# Shaping an antibody interface with a phage gp6-like connector protein

The target is the phage gp6-like head-tail connector protein from Stenotrophomonas.

Target sequence: MAARADLNRLVLLKLGVVDANEAPEAEDYADVDLQVQAKLEELYGDGLIPFDLDADIPAKYMVAISFIVAVELIDDYAAHSRTETLMAGADRGKRALYRYAARPYSGAVVPSEYF

Starting antibody Fv, numbered sequentially along each chain: VH: EVTLKESGPALVKPTQTLTLTCTFSGFSLNSEYVAVGWIRQPPGKALEWLANIDSDDDKYYNPSLKNRLTISKDTSKNQVVLTMTNMDPVDTATYYCARVTINGLKVWGQGTMVTVSS VL: DIQMTQSPSSLSASVGDRVTITCLASEDIYKTLAWYQQKPGKAPKLLIYAARRRRSGVPSRFSGSGSGTDYTLTISSLQPEDFATYYCQQSYSDVLTFGGGTKVEIK

Predicted complex (target, then binder):
């Protein structure tokens, strides 16, 4: 499990705004936190994440969500040199989220009317 | 805390090669998209970028300095080295190293004054 | 090379004045622009990056704006401690370039 702050920091790391050894600027953290919240609400509404948005985030979601959010922020942080890398990471991240939401090949992933 | 410090000679004779070392702490050149760069400033004049080296060992140079510059790193020592050949009195300046990110030169060393005189 | 044309080269203003410094890039730099403050005898200090993003500890009277080739640093109410030289710098290309600087003097 990881904190929201860890996800927000990972987004800024993907954008190249911070490195592993520094704390984010307060305005950068605040702006990223808004985008993370909005994306988490979208993913939750789409059924791609199962966890409570107010709780810690399961570790397997951290990298996927960080790339997906970072792509949305490329222009805002002037990270255009990273576009190819970030878009590739977001694509892989989205595929991972679909795989997690599908779960193992039991019928449990089908609509409730199957069980 | 991120810090950088320049070291090297304060006086260089014309035609000699200048070697400057940047020793840094609080970050590593192992991190993706992090670089160290060199900038100089002649007395009373504007800033001039010289070179960058990044974690992938990619090197970028000011094209106006026509192959006078070589930048290298020793990641295990947290050092970056700049050499500048064929020094001339017009190269008299304060030389800075800085932590480079895609969004700017976030942390600067205090600078070291290099005088080139016969 | 992407040339950065900074204007004015110097200005004098009174405490409380609004000060505007402009920086023109020779081609689109996609907001990859930083502003630095340098006081005499000191290293430059990064104020603003990504055209508009203020570093922590930079007073809110400093703001950056712009896109494309045209960028502006504004000091909304000049203070005595703002006497310094200001530089813009693009990092969109692999060859970093600075503007020529703007010396701000207090009347």
């Amino acid at each position: 499990m990881a904190a929201r702050a860890d996800l927000n920091r990972l987004v800024l790391l993907k954008l190249g705004v911070v490195d592993a050894n520094e704390a984010p600027e307060a305005e950068d953290y605040a702006d990223v936190d808004l985008q993370v919240q909005a994306k988490l609400e979208e993913l939750y509404g789409d059924g791609l994440i199962p966890f409570d948005l107010d709780a810690d985030i399961p570790a397997k979601y951290m990298v996927a969500i960080s790339f997906i959010v970072a792509v949305e922020l490329i222009d805002d942080y002037a990270a255009h040199s990273r576009t190819e890398t970030l878009m590739a990471g977001a694509d892989r991240g989205k595929r991972a989220l679909y795989r997690y939401a599908a779960r193992p090949y039991s019928g449990a992933v089908v609509p409730s009317e199957y069980f | 805390e991120v810090t950088l410090k320049e070291s090297g000679p304060a006086l260089v004779k014309p035609t000699q090669t200048l070697t400057l070392t940047c020793t840094f702490s609080g970050f590593s050149l192992n991190s993706e998209y992090v670089a160290v760069g060199w900038i100089r400033q002649p007395p009373g004049k504007a800033l001039e970028w010289l070179a960058n080296i990044d974690s992938d060992d990619d090197k970028y140079y000011n094209p106006s300095l026509k192959n006078r510059l070589t930048i290298s790193k020793d990641t295990s020592k947290n050092q970056v080295v700049l050499t500048m050949t064929n020094m001339d009195p017009v190269d008299t300046a304060t030389y800075y190293c800085a932590r480079v990110t895609i969004n700017g030169l976030k942390v600067w060393g205090q600078g070291t004054m290099v005088t080139v005189s016969s | 090379d992407i040339q950065m044309t900074q204007s004015p080269s110097s200005l004098s203003a009174s405490v409380g004045d609004r000060v505007t410094i402009t920086c023109l890039a020779s081609e689109d730099i996609y907001k990859t622009l930083a502003w630095y403050q340098q006081k005499p005898g000191k290293a430059p200090k990064l104020l603003i990056y990504a055209a508009r993003r203020r570093r922590s500890g930079v007073p809110s009277r400093f703001s950056g704006s712009g896109s494309g080739t045209d960028y502006t640093l504004t000091i909304s109410s000049l203070q005595p401690e703002d006497f310094a030289t200001y530089y813009c710098q693009q990092s969109y290309s692999d060859v970093l370039t600075f503007g020529g600087g703007t010396k701000v003097e207090i009347k």

All structures and binding outcomes described here come from computation, and none has been measured.

## Contacts with the target's acidic residues

In step 1, VH E32W, V34H and R99N together leave the binder's predicted hold on the target far looser than that of the starting design, our first reference. In the reference, VH R99 in CDR-H3 forms salt bridges with target D19 and E22. In CDR-H1, VH V34 rests against target D19, and VH E32 grazes target R82.

The variant cannot be placed on the target with confidence, so its new contacts are unknown. Removing a positive charge from between acidic side chains is a likely cause, although the bulkier tryptophan and histidine could also interfere. The reference stays.

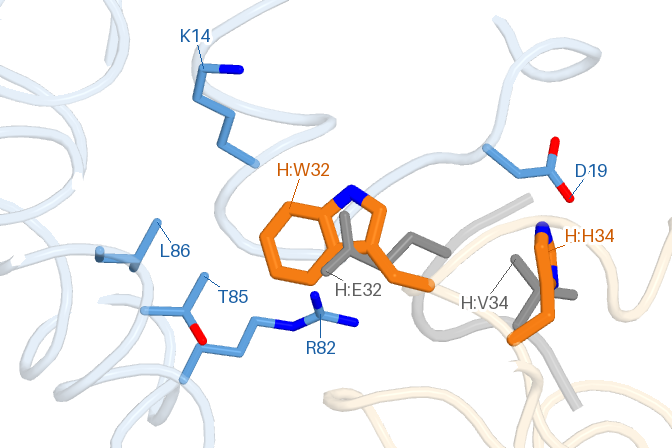
VH E32W and V34H, with old side chains in gray, new ones in orange, and target residues including D19, R82 and T85 in blue. These views use one predicted model apiece and draw its polar contacts as dashes; the text counts only contacts that most of the models share.

Here's the takeaway for step 2, VH F27V with VL R54Y and S56P: predicted binding deteriorates sharply. VH F27 originally lies against target N21, and VL R54 pairs with target E27. VL S56 hydrogen-bonds to target E25 through both side chain and backbone, and also to the backbone of target A26.

No reliable arrangement emerges for the variant. Proline has neither a hydroxyl nor a backbone NH, and tyrosine lacks arginine's charge, so CDR-L2 plausibly loses much of its grip. All three changes are dropped.

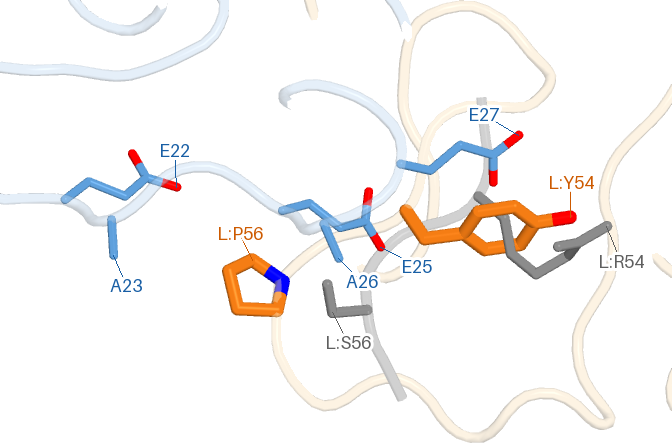
VL S56P and R54Y near target E25, A26 and E27.

Assuming the binder acquires VL Y30L and K31F, as in step 3, the complex is expected to be much less stable. In the reference's CDR-L1, VL Y30 leans on target H80 and VL K31 makes a salt bridge with target D75. Where the replacements sit is uncertain, but both are hydrophobic and neither can balance an aspartate's charge, which may account for the loss. Neither is kept.

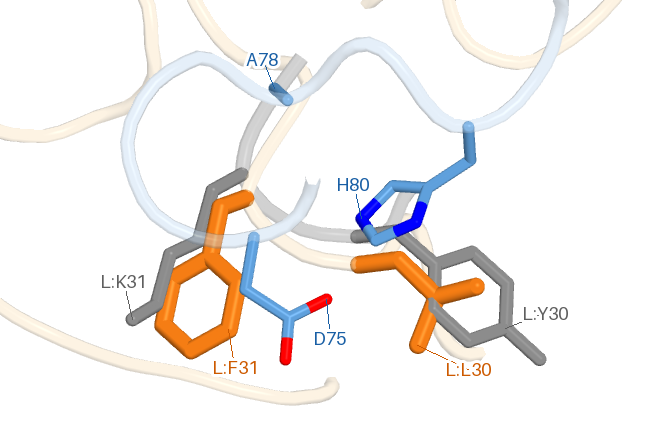
VL Y30L and K31F with target D75, A78 and H80.

After VH F27Y and VL Y49F in step 4, the computed affinity is far lower. One change adds a hydroxyl to the ring resting on target N21. The other removes the hydroxyl through which VL Y49, a framework residue, hydrogen-bonds to target D28.

Losing that bond is a reasonable explanation, but without a trustworthy model of the variant, crowding near target N21 remains possible too. Even conservative swaps can be costly, and the reference stands.

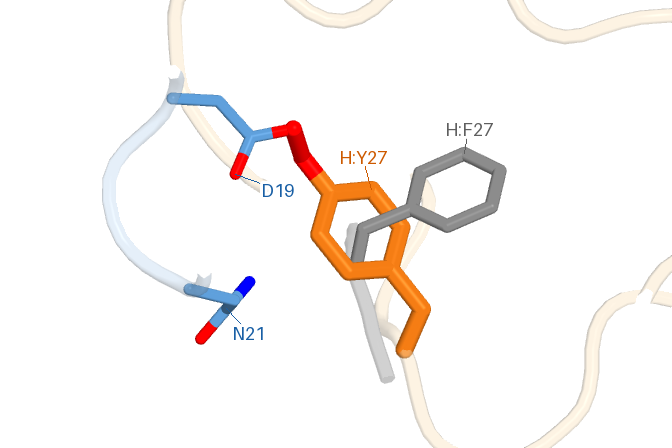
VH F27Y beside target D19 and N21.

In step 5, VL Y30T and R53Y leave the modelled hold on the target much looser. VL R53 does several jobs in the reference: it forms salt bridges with target D28 and D31, and it both hydrogen-bonds to and lies against target Y77. Tyrosine might supply some packing but cannot supply the charge, while threonine at VL 30 offers target H80 less surface than the old ring. These are inferences, since the variant finds no convincing binding position. It is set aside.

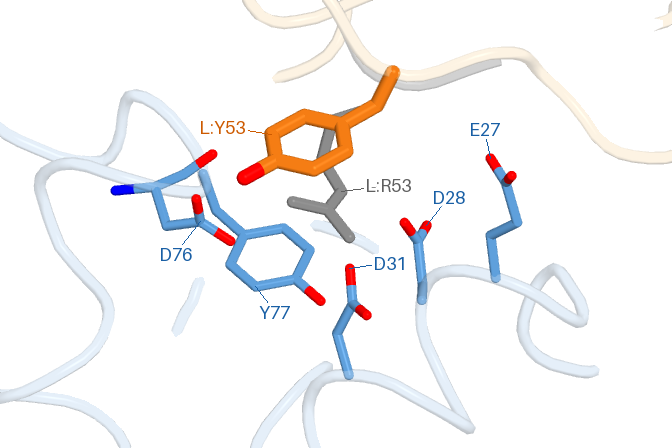
VL R53Y, with the variant overlaid on the reference's pose, among target residues including D28, D31 and Y77.

## CDR-H3 and the light-chain loops

For step 6, VH N103D with VL R54Y, the takeaway is that predicted binding deteriorates greatly. VH N103 only brushes target G16, V17 and Y77, whereas VL R54 has its salt bridge to target E27. The variant's contacts cannot be resolved. Both changes make the binder's net charge more negative against a largely acidic site, and either could be responsible. The starting design remains the reference.

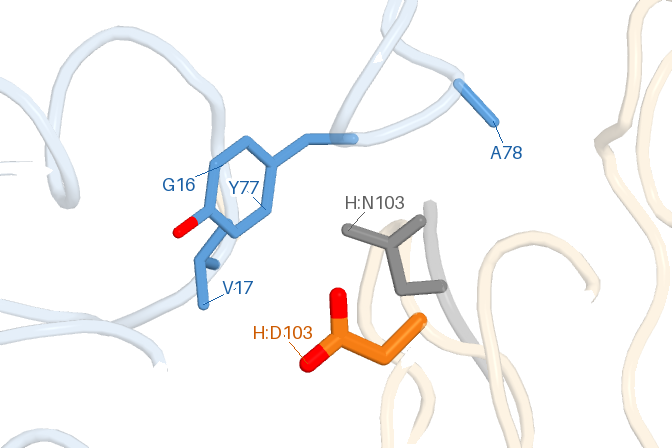
VH N103D with target G16, V17, Y77 and A78.

If the binder takes on VH G26Q, VH N103Y and VL R54H in step 7, the complex is predicted to be less stable. VH G26 makes only glancing contact with target N21, and VH N103 is similarly peripheral. The clearest interaction at stake is again the salt bridge from VL R54 to target E27, which a mostly neutral histidine would replace poorly.

The drop is smaller than in step 6, but with no dependable structure, the contacts cannot say why. These changes are discarded.

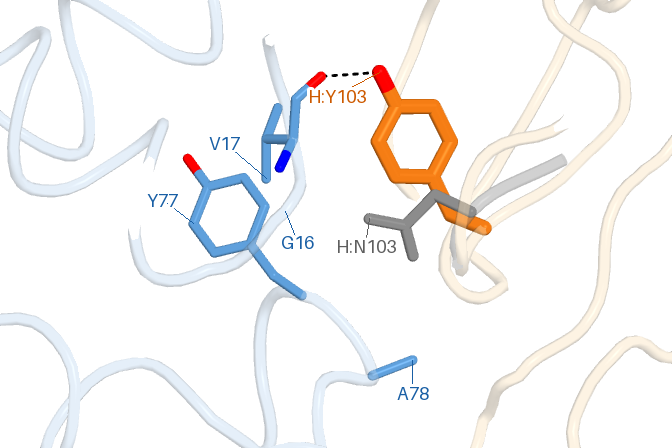
VH N103Y with target G16, V17, Y77 and A78.

After VH I102D and VL Y30E in step 8, the predicted affinity is higher. VH I102 sits against target G16, A79 and R82, and the aspartate trades this packing for a salt bridge with R82. VL E30 stays against target H80 and adds a hydrogen bond to it through its own backbone. Nearby, VH N103 gains a hydrogen bond to the backbone of target G16.

Acidic side chains seem to suit this corner of the target, where H80 and R82 interrupt an otherwise acidic surface. The gain cannot be assigned to either change alone, and both enter the new reference.

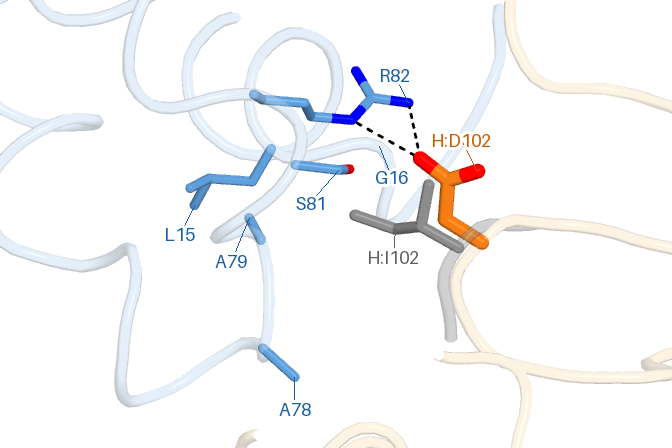
VH I102D among target residues including G16, A79 and R82.

## CDR-H1 and the target loop around D19

In step 9, VH S28Y leaves the predicted hold on the target about as it was. The serine has no lasting contact with the target, and the tyrosine merely skims target N21. VH N103 picks up a hydrogen bond to the backbone of target V17, with no evident benefit. VH 28 probably lies too near the edge for a larger ring to add much, and the reference keeps its serine.

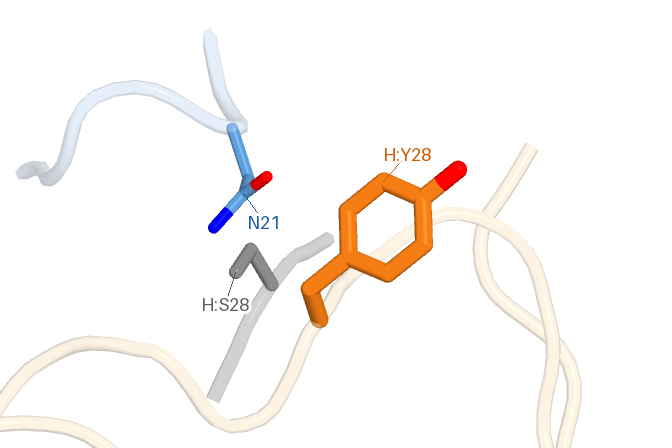
VH S28Y next to target N21.

Here's the takeaway for step 10, VH Y33N: modelled binding improves. The tyrosine simply rests on target R82. The asparagine hydrogen-bonds to that arginine and to the backbone of target L13 and V18, while fitting against target D19.

A compact amide can both donate and accept hydrogen bonds, which likely suits this polar spot better than a large ring. VH N103 loses its bond to target G16, yet the balance is favorable. As the only change, VH Y33N earns the credit and joins the reference.

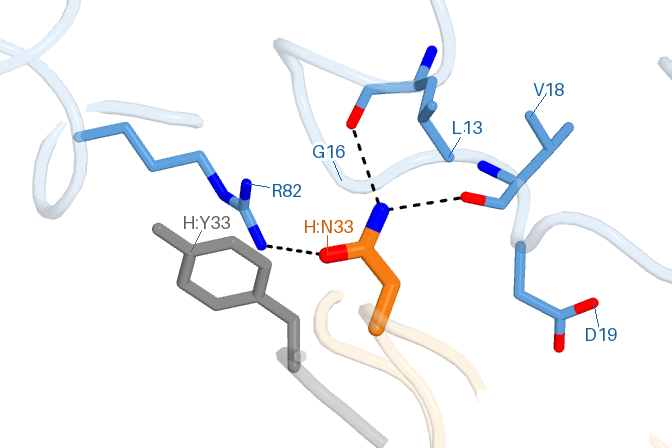
VH Y33N with target L13, G16, V18, D19 and R82.

Assuming the binder acquires VH S31N, VH A35G and VL L96W in step 11, the complex is expected to be more stable. VH S31 hydrogen-bonds to target N21, whereas the asparagine only lightly contacts target D19, A20 and N21. Neither VH 35 nor VL 96, in CDR-L3, engages the target consistently before or after.

These direct contacts do not explain the gain. Elsewhere, VH K106 now nestles against target E22 and VL R54 against target E27, so the loops may have settled differently. All three changes are carried forward as a group.

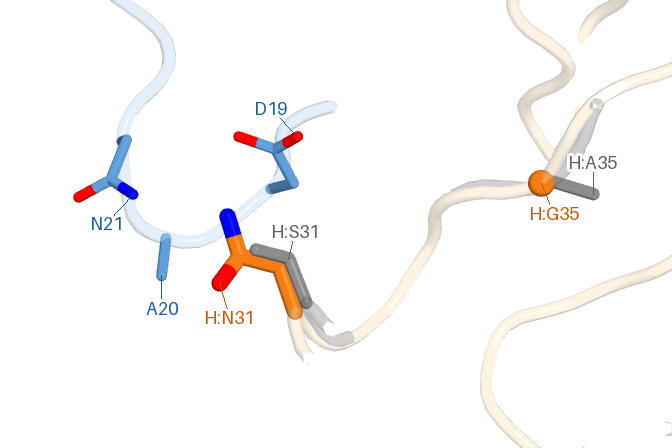
VH S31N and A35G, shown with target D19, A20 and N21.

## CDR-H3 and the binder's basic side chains

After VH T101N, D102I and N103S in step 12, the computed affinity is about the same. VH 101, previously without a steady contact, now hydrogen-bonds to the backbone of target V17. VH 102 gives up its salt bridge with target R82 to lie against target G16, V17 and A79. At VH 103, faint contacts with target G16, V17, Y77 and A78 shrink to V17 alone.

Farther off, VH N31 gains a hydrogen bond to target N21 and VH V34 meets target D19, while VH K106 loses its packing against target E22. Gains and losses appear to cancel, suggesting that the bridge to target R82 is replaceable in this setting. The step 11 design remains the reference.

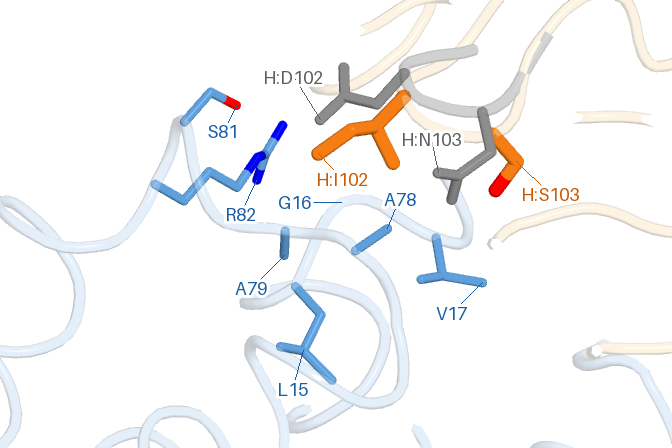
VH D102I and N103S near target G16, V17, A79 and R82.

In step 13, VL R53Y, R55K and S56I leave the predicted hold far looser. In the reference, VL R53 engages target D28, D31 and Y77, VL R55 lies along target E25 in a salt bridge, and VL S56 hydrogen-bonds to target E25 and A26.

Lysine keeps a positive charge, but tyrosine removes one and isoleucine has no hydroxyl. The variant has no well-defined placement, so a poorer polar match along CDR-L2 is only the likely explanation. None of these changes is kept.

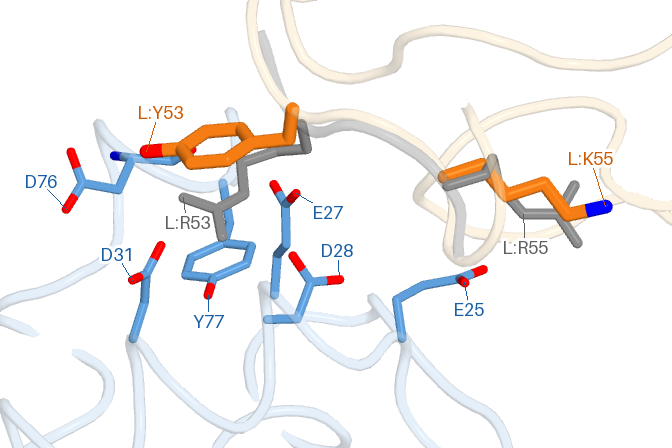
VL R53Y and R55K, with the variant overlaid on the reference's pose, near target E25, D28, D31 and Y77.

The takeaway for step 14, VL K31N, is that predicted binding deteriorates. The lysine lies against target D75 and forms a salt bridge with it, while the asparagine scarcely reaches target D75 and A78. This isolated change suggests that the position needs length and positive charge, which also fits the loss with phenylalanine in step 3. The reference retains its lysine.

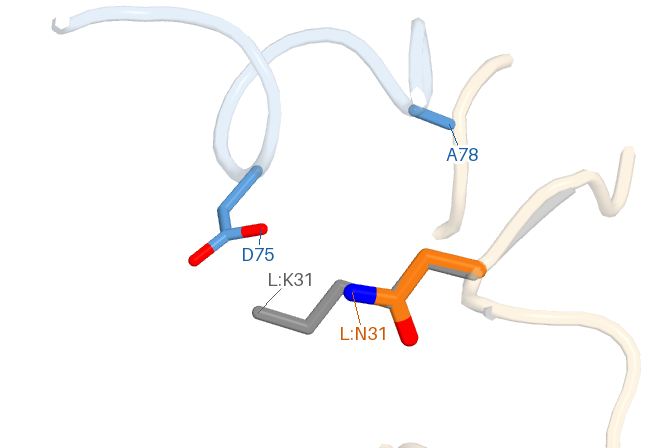
VL K31N with target D75 and A78.

Should the binder acquire VH R99N and VL R53H, as in step 15, the modelled complex is far less stable. VH 99 loses its salt bridges to target D19 and E22 and keeps no persistent contact. VL H53 hydrogen-bonds to target D28 and D76 and sits against D76 and Y77, but the arginine's salt bridges to target D28 and D31 are gone.

VL R52 takes up a salt bridge with target D31. Meanwhile, VH K106 and VL R55 lose their packing against target E22 and E25, respectively, and VL S56 loses its bond to target A26. The new contacts apparently cannot make up for the missing arginines, though each one's share is unknown. The reference is unchanged.

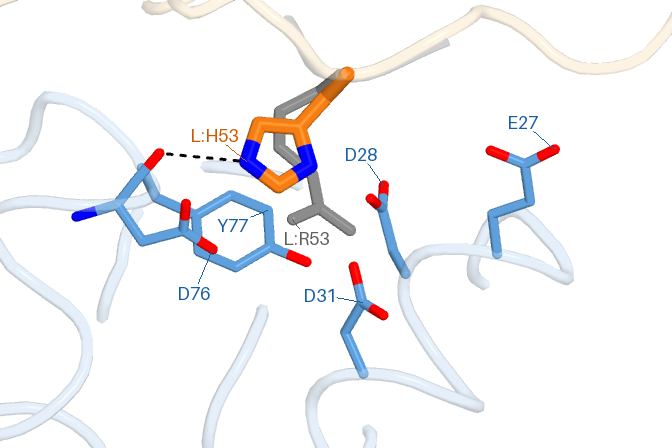
VL R53H with target E27, D28, D31, D76 and Y77.

## The whole interface

The best design is the reference from step 11, which has a confidently modelled interface and is predicted to bind far better than the start. It carries VH S31N, Y33N, A35G and I102D, with VL Y30E and L96W.

Its sequence: VH: EVTLKESGPALVKPTQTLTLTCTFSGFSLNNENVGVGWIRQPPGKALEWLANIDSDDDKYYNPSLKNRLTISKDTSKNQVVLTMTNMDPVDTATYYCARVTDNGLKVWGQGTMVTVSS VL: DIQMTQSPSSLSASVGDRVTITCLASEDIEKTLAWYQQKPGKAPKLLIYAARRRRSGVPSRFSGSGSGTDYTLTISSLQPEDFATYYCQQSYSDVWTFGGGTKVEIK

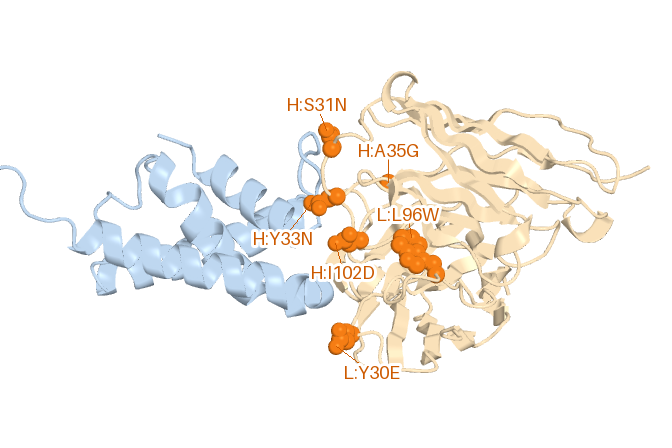
The final complex, with the target in pale blue, the binder in pale orange, and side chains that differ from the start as orange spheres.

The predictions favor long, positively charged side chains opposite the target's acids. VH R99 and K106 cover target D19 and E22, VL K31 meets D75, and the arginines from VL 52 to 55 face E25, E27, D28, D31 and D76. The hydroxyls of VL Y49 and S56 support this network, and the small VL A50 fits against target Y77. Among these positions, only VL K31 is tested alone.

Around target H80 and R82, the predictions favor a small amide over tyrosine at VH 33, where it can also reach the target's backbone. They also favor acids at VH 102 and VL 30 as a pair, although isoleucine serves about as well at VH 102 when its neighbors change too. VH N31, VH G35 and VL W96 help as a set, for unclear reasons. The changes to avoid are those that put neutral or aromatic residues in place of the salt-bridging arginines and lysines, and probably those that strip the hydroxyl from VL 49 or VL 56.